The target is a PadR family transcriptional regulator from Prauserella.

Target sequence: MEISQLLKGVLDLAVLAVLSEEDGYGYDVLRRLRQAGLDEVGDASVYGTLRRLYKAGLLASYVVASEEGPHRKYYSVNEQGRARLAESAKTWQTFATTMNSLLGDAR

Starting minibinder: MVTEKELREDFKELPLSDAGEYIKDLIMDSGALTEEDRFKIRVAFEYYLERAKEKDPKLYEKLKKQKEKFEQ

A model of the two together, with the target as the first chain:
């Protein structure tokens, strides 16, 4: 099983977690995910995830004007997104504990 | 050293309807465009134009104009 297959199941959670620390634009989110150790994540996957979360009502967006260049679209986690992150983090904790137990029993 | 094959596999993850906005955001977020950035953007245009040509003629023309503007 490739790490990229596992990532598909948790990319929404990872993006929400990154944005909960600080608002960010697409490239910034991608960079922060890779710095956290998710080196295999691709650009289109992250940008697509951001749009999906936004359409689901979990993110707000705003444009930061630049005097010298094009604007950047920043995303922030709204109240609904923070609730989803909290719920998903609890679900992840249970899942990870269960999987670790099962894998330890599979000796 | 990202390859065109690796890029195209990643580009499959995005719905075709999001292609124009994705490319716009990628260009905007990159700031000063390196040669690697330009390669990625060129492959993205090629990939999404190929997908749009038969499936969404209006999107195809929009992406074509967007590409022309980028390349000037």
């Amino acid at each position: 099983m490739e790490i990229s297959q596992l990532l598909k199941g948790v990319l929404d959670l990872a993006v929400l977690a990154v944005l909960s620390e600080e608002d960010g634009y697409g490239y910034d989110v991608l960079r922060r995910l890779r710095q956290a150790g998710l080196d295999e994540v691709g650009d289109a996957s992250v940008y697509g995830t951001l749009r999906r979360l936004y359409k689901a009502g979990l993110l707000a967006s705003y444009v930061v004007a630049s005097e010298e260049g094009p604007h950047r679209k920043y995303y922030s986690v709204n109240e609904q997104g923070r609730a989803r992150l909290a719920e998903s983090a609890k679900t992840w904790q249970t899942f990870a504990t269960t999987m670790n137990s099962l894998l330890g029993d599979a000796r | 050293m990202v390859t065109e094959k690796e890029l195209r596999e990643d580009f499959k993850e995005l719905p075709l309807s999001d292609a124009g906005e994705y490319i716009k955001d990628l260009i905007m977020d990159s700031g000063a465009l390196t040669e690697e950035d330009r390669f990625k953007i060129r492959v993205a245009f090629e990939y999404y134009l190929e997908r749009a040509k038969e499936k969404d003629p209006k999107l195809y023309e929009k992406l074509k104009k967007q590409k022309e503007k980028f390349e000037q």

Nothing here is measured: every structure and every effect on binding is a computed prediction.

What does K67R do to the predicted strength of the complex? Nothing notable. Neither lysine nor arginine at this spot on the binder's helix 4 keeps hold of the target. The starting design remains the template, the best design so far, on which each new variant is built.

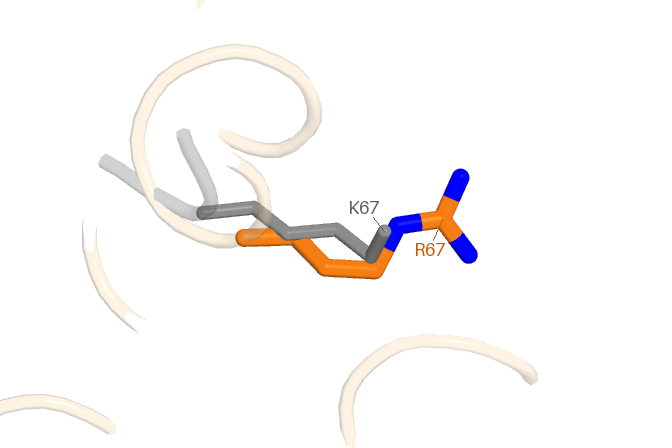
K67R, with the old side chain gray and the new one orange; target residues are blue in close-ups, but none is near enough to appear here. Throughout, dashed lines are the polar contacts of just the one model drawn; some don't hold up in repeat predictions, and the text doesn't count them.

With E21F, is the binder expected to become less sticky? Yes, it is. E21 on helix 2 forms a salt bridge with the target's K73. Phenylalanine gives that up to lie against target R51, and binder D29 loses its packing against target Y27. The new contact apparently cannot repay those losses.

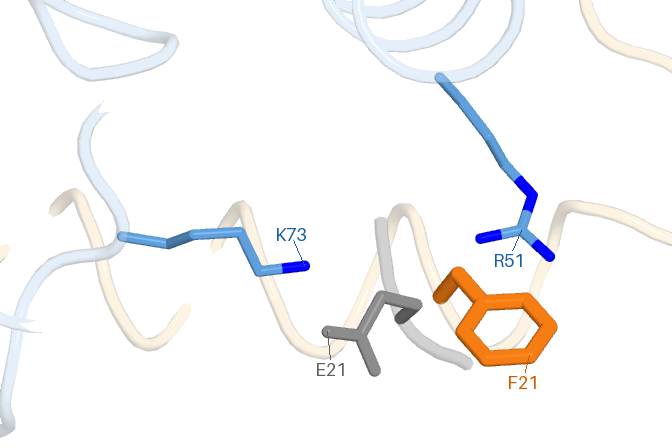
E21F beside the target's R51 and K73.

Does K40F improve or worsen predicted binding? It worsens it sharply. K40 on helix 3 rests against the target's D43 and pairs with its negative charge. With phenylalanine, the binder can no longer be placed reliably, which suggests that this salt bridge helps position it.

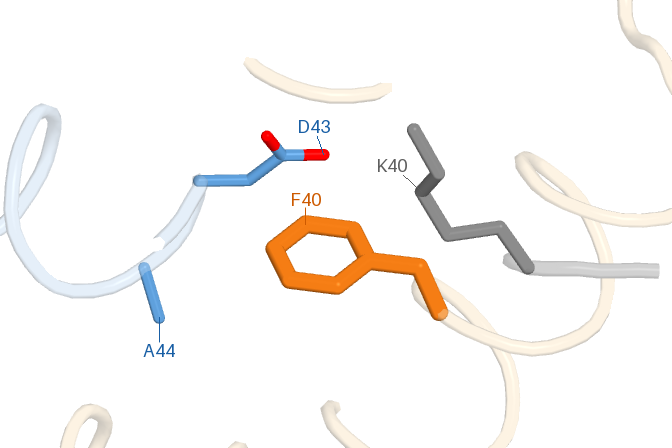
K40F with the target's D43 and A44.

What does D10H do to the modelled complex? It weakens it. D10 on helix 1 sits against target G42 and A44, hydrogen bonding to the backbone of D43, A44 and S45 and to the S45 side chain. Aspartate suits the start of a helix like this one, where backbone NH groups need partners. Histidine keeps only the G42 contact, and the salt bridge from binder E13 to target K8 also goes.

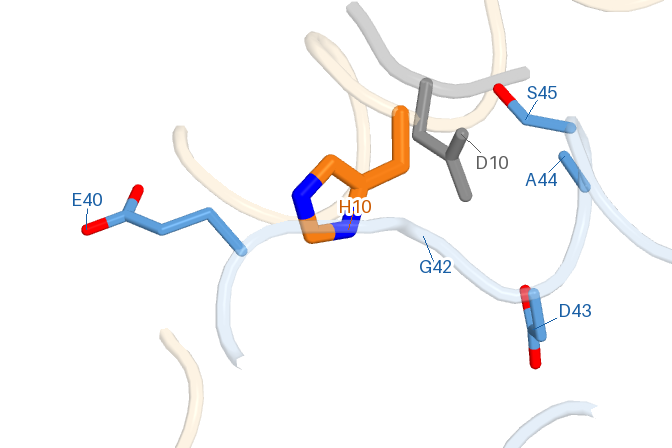
D10H near the target's G42, D43, A44 and S45.

Do L14M, L26Y, M28S and K40Y together make the binder less sticky? Yes, according to the prediction. M14, in a loop, and Y26, on helix 2, make fuller contact around target Y47. However, S28 only grazes target P70 and H71, where methionine rested, and Y40 touches target D43 without a salt bridge. Losing that bridge may matter, as K40F suggests, but the effects cannot be separated.

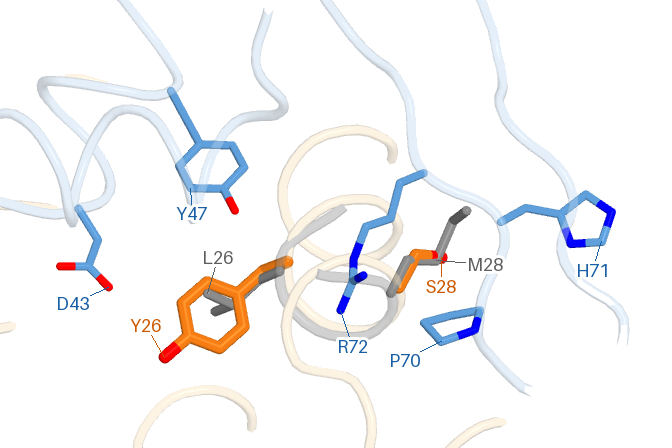
M28S and L26Y with the target's D43, Y47, P70, H71 and R72.

Does combining M28F, D29A, K67Y and K69R help or hurt predicted binding? It hurts. D29 on helix 2 hydrogen bonds to the target's Y47 and to the backbone of G26 and Y27, whereas alanine merely touches Y27. F28 contacts target P70 and R72, but the binder shifts and its D10 lets go of target S45. Binder positions 67 and 69 make no lasting contact before or after. D29A is a plausible cause, though it is not isolated.

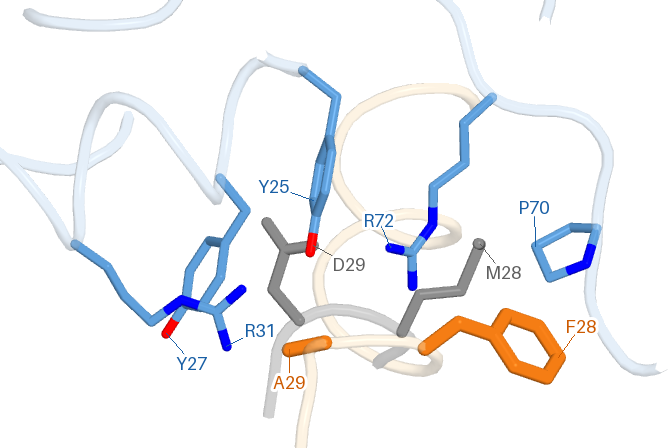
D29A and M28F near the target's Y25, Y27, P70 and R72, with the old binder laid onto the new pose.

How does D29W affect the computed strength of the complex? It weakens it greatly, leaving no dependable binding arrangement. Aspartate tucks against the target's Y25 and Y27 while accepting hydrogen bonds. Tryptophan cannot reproduce that bonding and is probably too bulky as well.

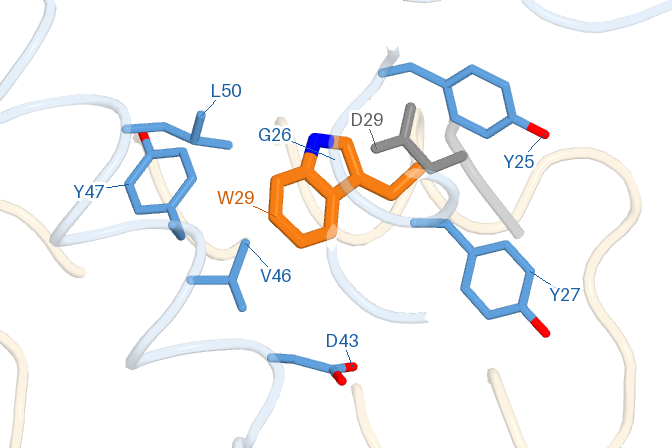
D29W among the target's Y25, G26, Y27 and Y47.

With M28Q, does the binder lose stickiness? No, it is predicted to become stickier, and this variant becomes the template. Glutamine on helix 2 only brushes target P70, H71 and R72, giving up methionine's packing, while binder L26 settles against target Y47. That may help, but the contacts do not clearly explain the gain.

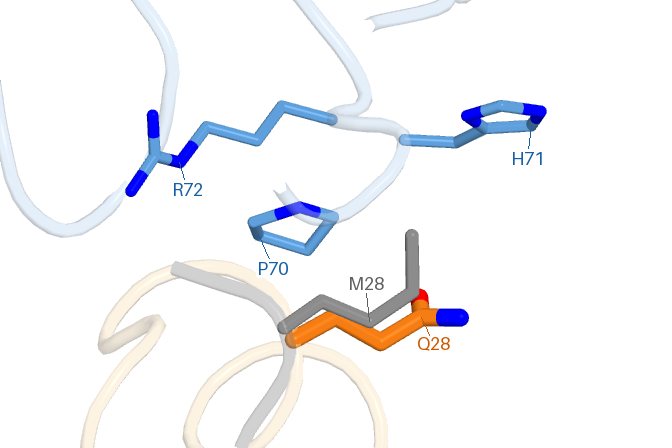
M28Q beside the target's P70, H71 and R72.

Do E21R, Y22F, D25Q and R42D together improve or worsen modelled binding? They improve it, and all four join the template. On helix 2, F22 keeps tyrosine's contacts with target D43, A44 and Y47, and Q25 stays against Y47. Binder position 42 remains off the interface.

Yet the salt bridges to target K73 and K55 vanish, binder D29 loses its hydrogen bond to target Y47, and R21 lands near the similarly charged target R51. New packing by binder L14 and D18 on target Y47, and by L26 on target D43, may compensate, but no single mutation can take the credit.

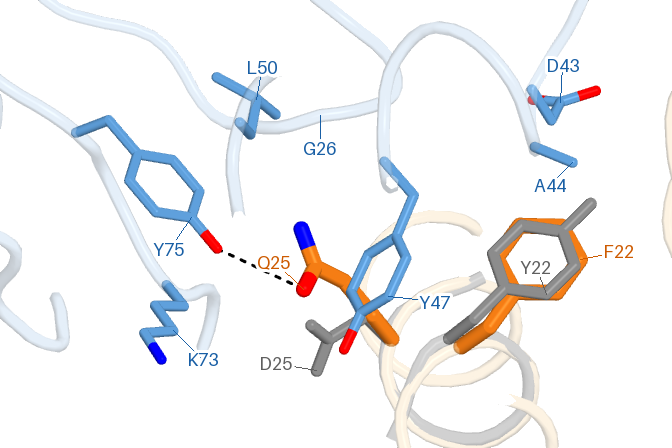
Y22F and D25Q with the target's D43, A44, Y47 and K73.

What does L26F do to the predicted strength of the complex? It strengthens it, and the template takes on F26. Leucine here lies against only target D43, while phenylalanine also reaches Y27 and Y47. Binder D29 regains its hydrogen bond to target Y47 and binder F11 meets target A44, although L14 and D18 ease away from Y47. The larger ring seems to fill the space better. The similar L26Y came with other mutations on an earlier template, which may have hidden any benefit.

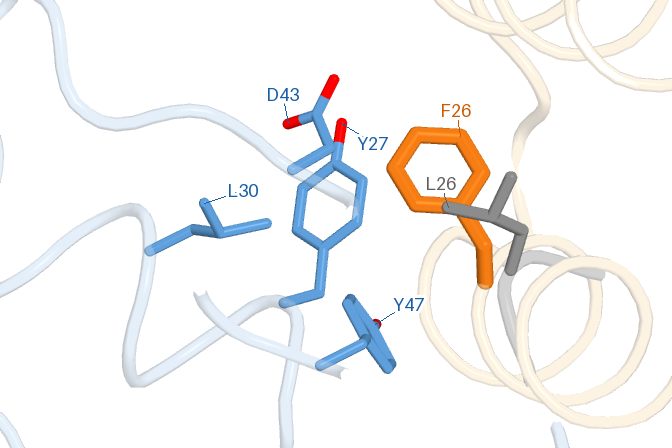
L26F among the target's Y27, L30, D43 and Y47.

Is the L7Y variant less sticky toward the target? Yes, it is predicted to be far less sticky. Leucine on helix 1 hardly reaches target D43, while tyrosine presses against it and adds a hydrogen bond. These contacts do not explain the drop.

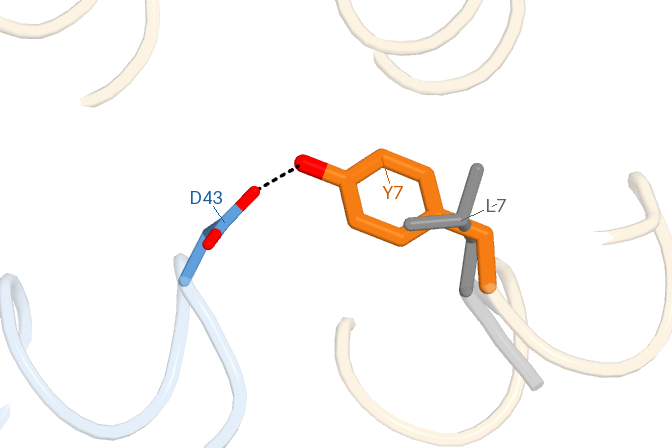
L7Y next to the target's D43.

Does D10L raise or lower the expected affinity? It lowers it steeply. Like histidine, leucine retains only the contact with target G42. Its nonpolar side chain cannot hydrogen bond to target D43, A44 or S45, which probably accounts for the loss.

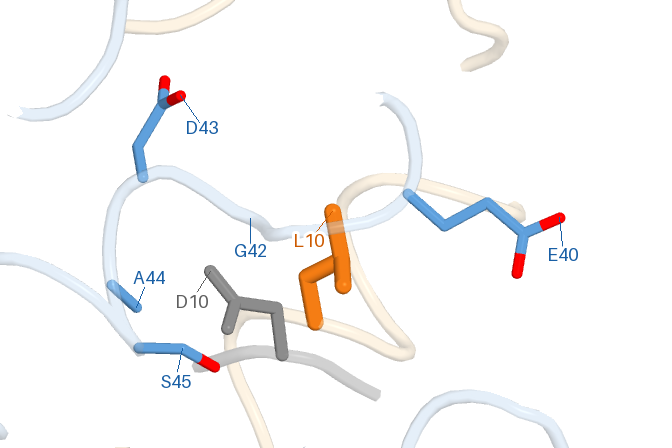
D10L with the target's G42, D43, A44 and S45.

What happens to the modelled complex with F22N? It becomes much weaker, and the binder's placement turns uncertain. Both tyrosine and phenylalanine here cover target D43, A44 and Y47. Small, polar asparagine likely lacks the surface to do the same.

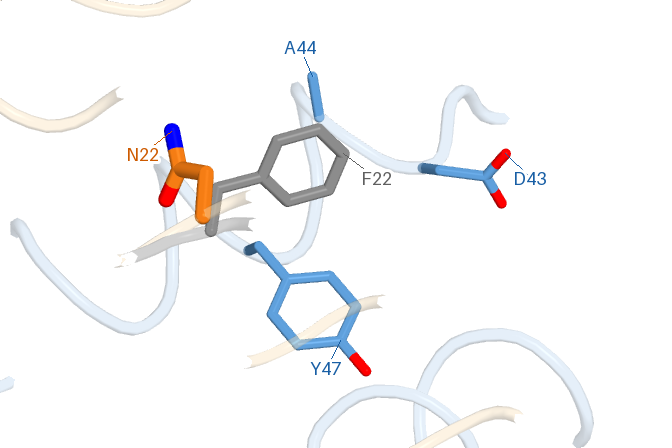
F22N laid onto the template's pose, with the target's D43, A44 and Y47.

With D18Y, R21N, D29V and G31A, does predicted stickiness fall? Yes, by a lot. Y18 on helix 2 touches target R51 but forfeits aspartate's salt bridge to it, while N21 and the loop residue A31 make no lasting contact. V29 keeps only packing against target Y27, which binder S30 and D37 release. The lost polar contacts are a likely cause, though the blame cannot be divided.

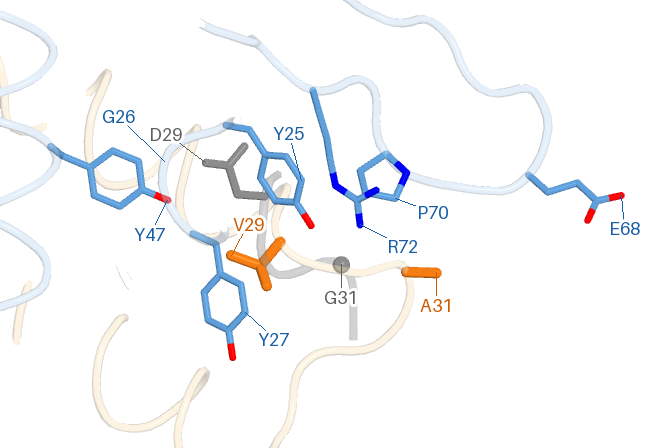
D29V and G31A near the target's Y25, G26, Y27, Y47, P70 and R72.

Is predicted binding better or worse with D10V? Far worse, with no convincing fit to the target. Valine cannot replace aspartate's hydrogen bonds to target D43, A44 and S45. Together with the histidine and leucine variants, this points to D10 as an anchor.

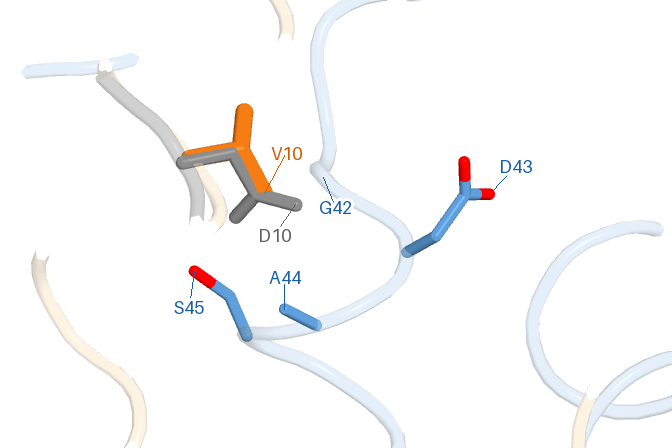
D10V laid onto the template's pose, with the target's G42, D43, A44 and S45.

What do L14V, R21L, D29N and Y48H do to the computed strength of the complex? They weaken it severely, and no trustworthy arrangement emerges. In the template, L14 and Y48 only skim target A44, R21 leans on target R51, and D29 bonds to the target backbone. Asparagine keeps aspartate's shape but loses its charge and swaps an acceptor for a donor. That could be enough, though the other mutations may contribute.

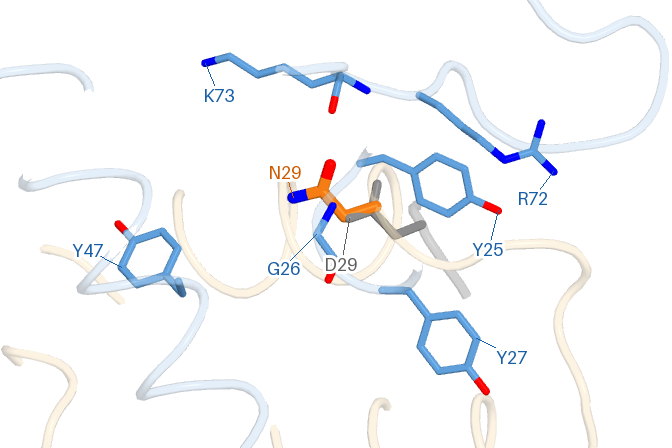
D29N among the target's Y25, G26, Y27, Y47 and R72.

The best design overall carries E21R, Y22F, D25Q, L26F, M28Q and R42D. It has a confidently modelled interface and is predicted to bind far better than the start.

Final sequence: MVTEKELREDFKELPLSDAGRFIKQFIQDSGALTEEDRFKIDVAFEYYLERAKEKDPKLYEKLKKQKEKFEQ

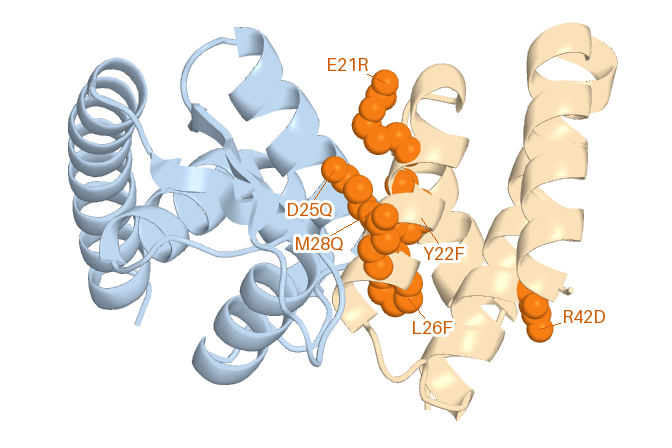
The final complex, with the target pale blue, the binder pale orange and side chains that differ from the start as orange spheres.

Against this target, the predictions favor aspartate anchors on either side of an aromatic patch. Binder D10 bonds to the target backbone from D43 to S45, and binder D29 to target G26, Y27 and Y47. Between them, rings at binder positions 22 and 26 cover target Y27, D43, A44 and Y47. Around this core, the favored design pairs its K40 with target D43 and its D18 with target R51, and glutamine does better than methionine at 28. Salt bridges to target K73 appear dispensable in at least one combination.

The predictions argue against replacing either aspartate anchor, putting a small polar residue at 22, trading K40 for an aromatic, or placing phenylalanine at 21 or tyrosine at 7.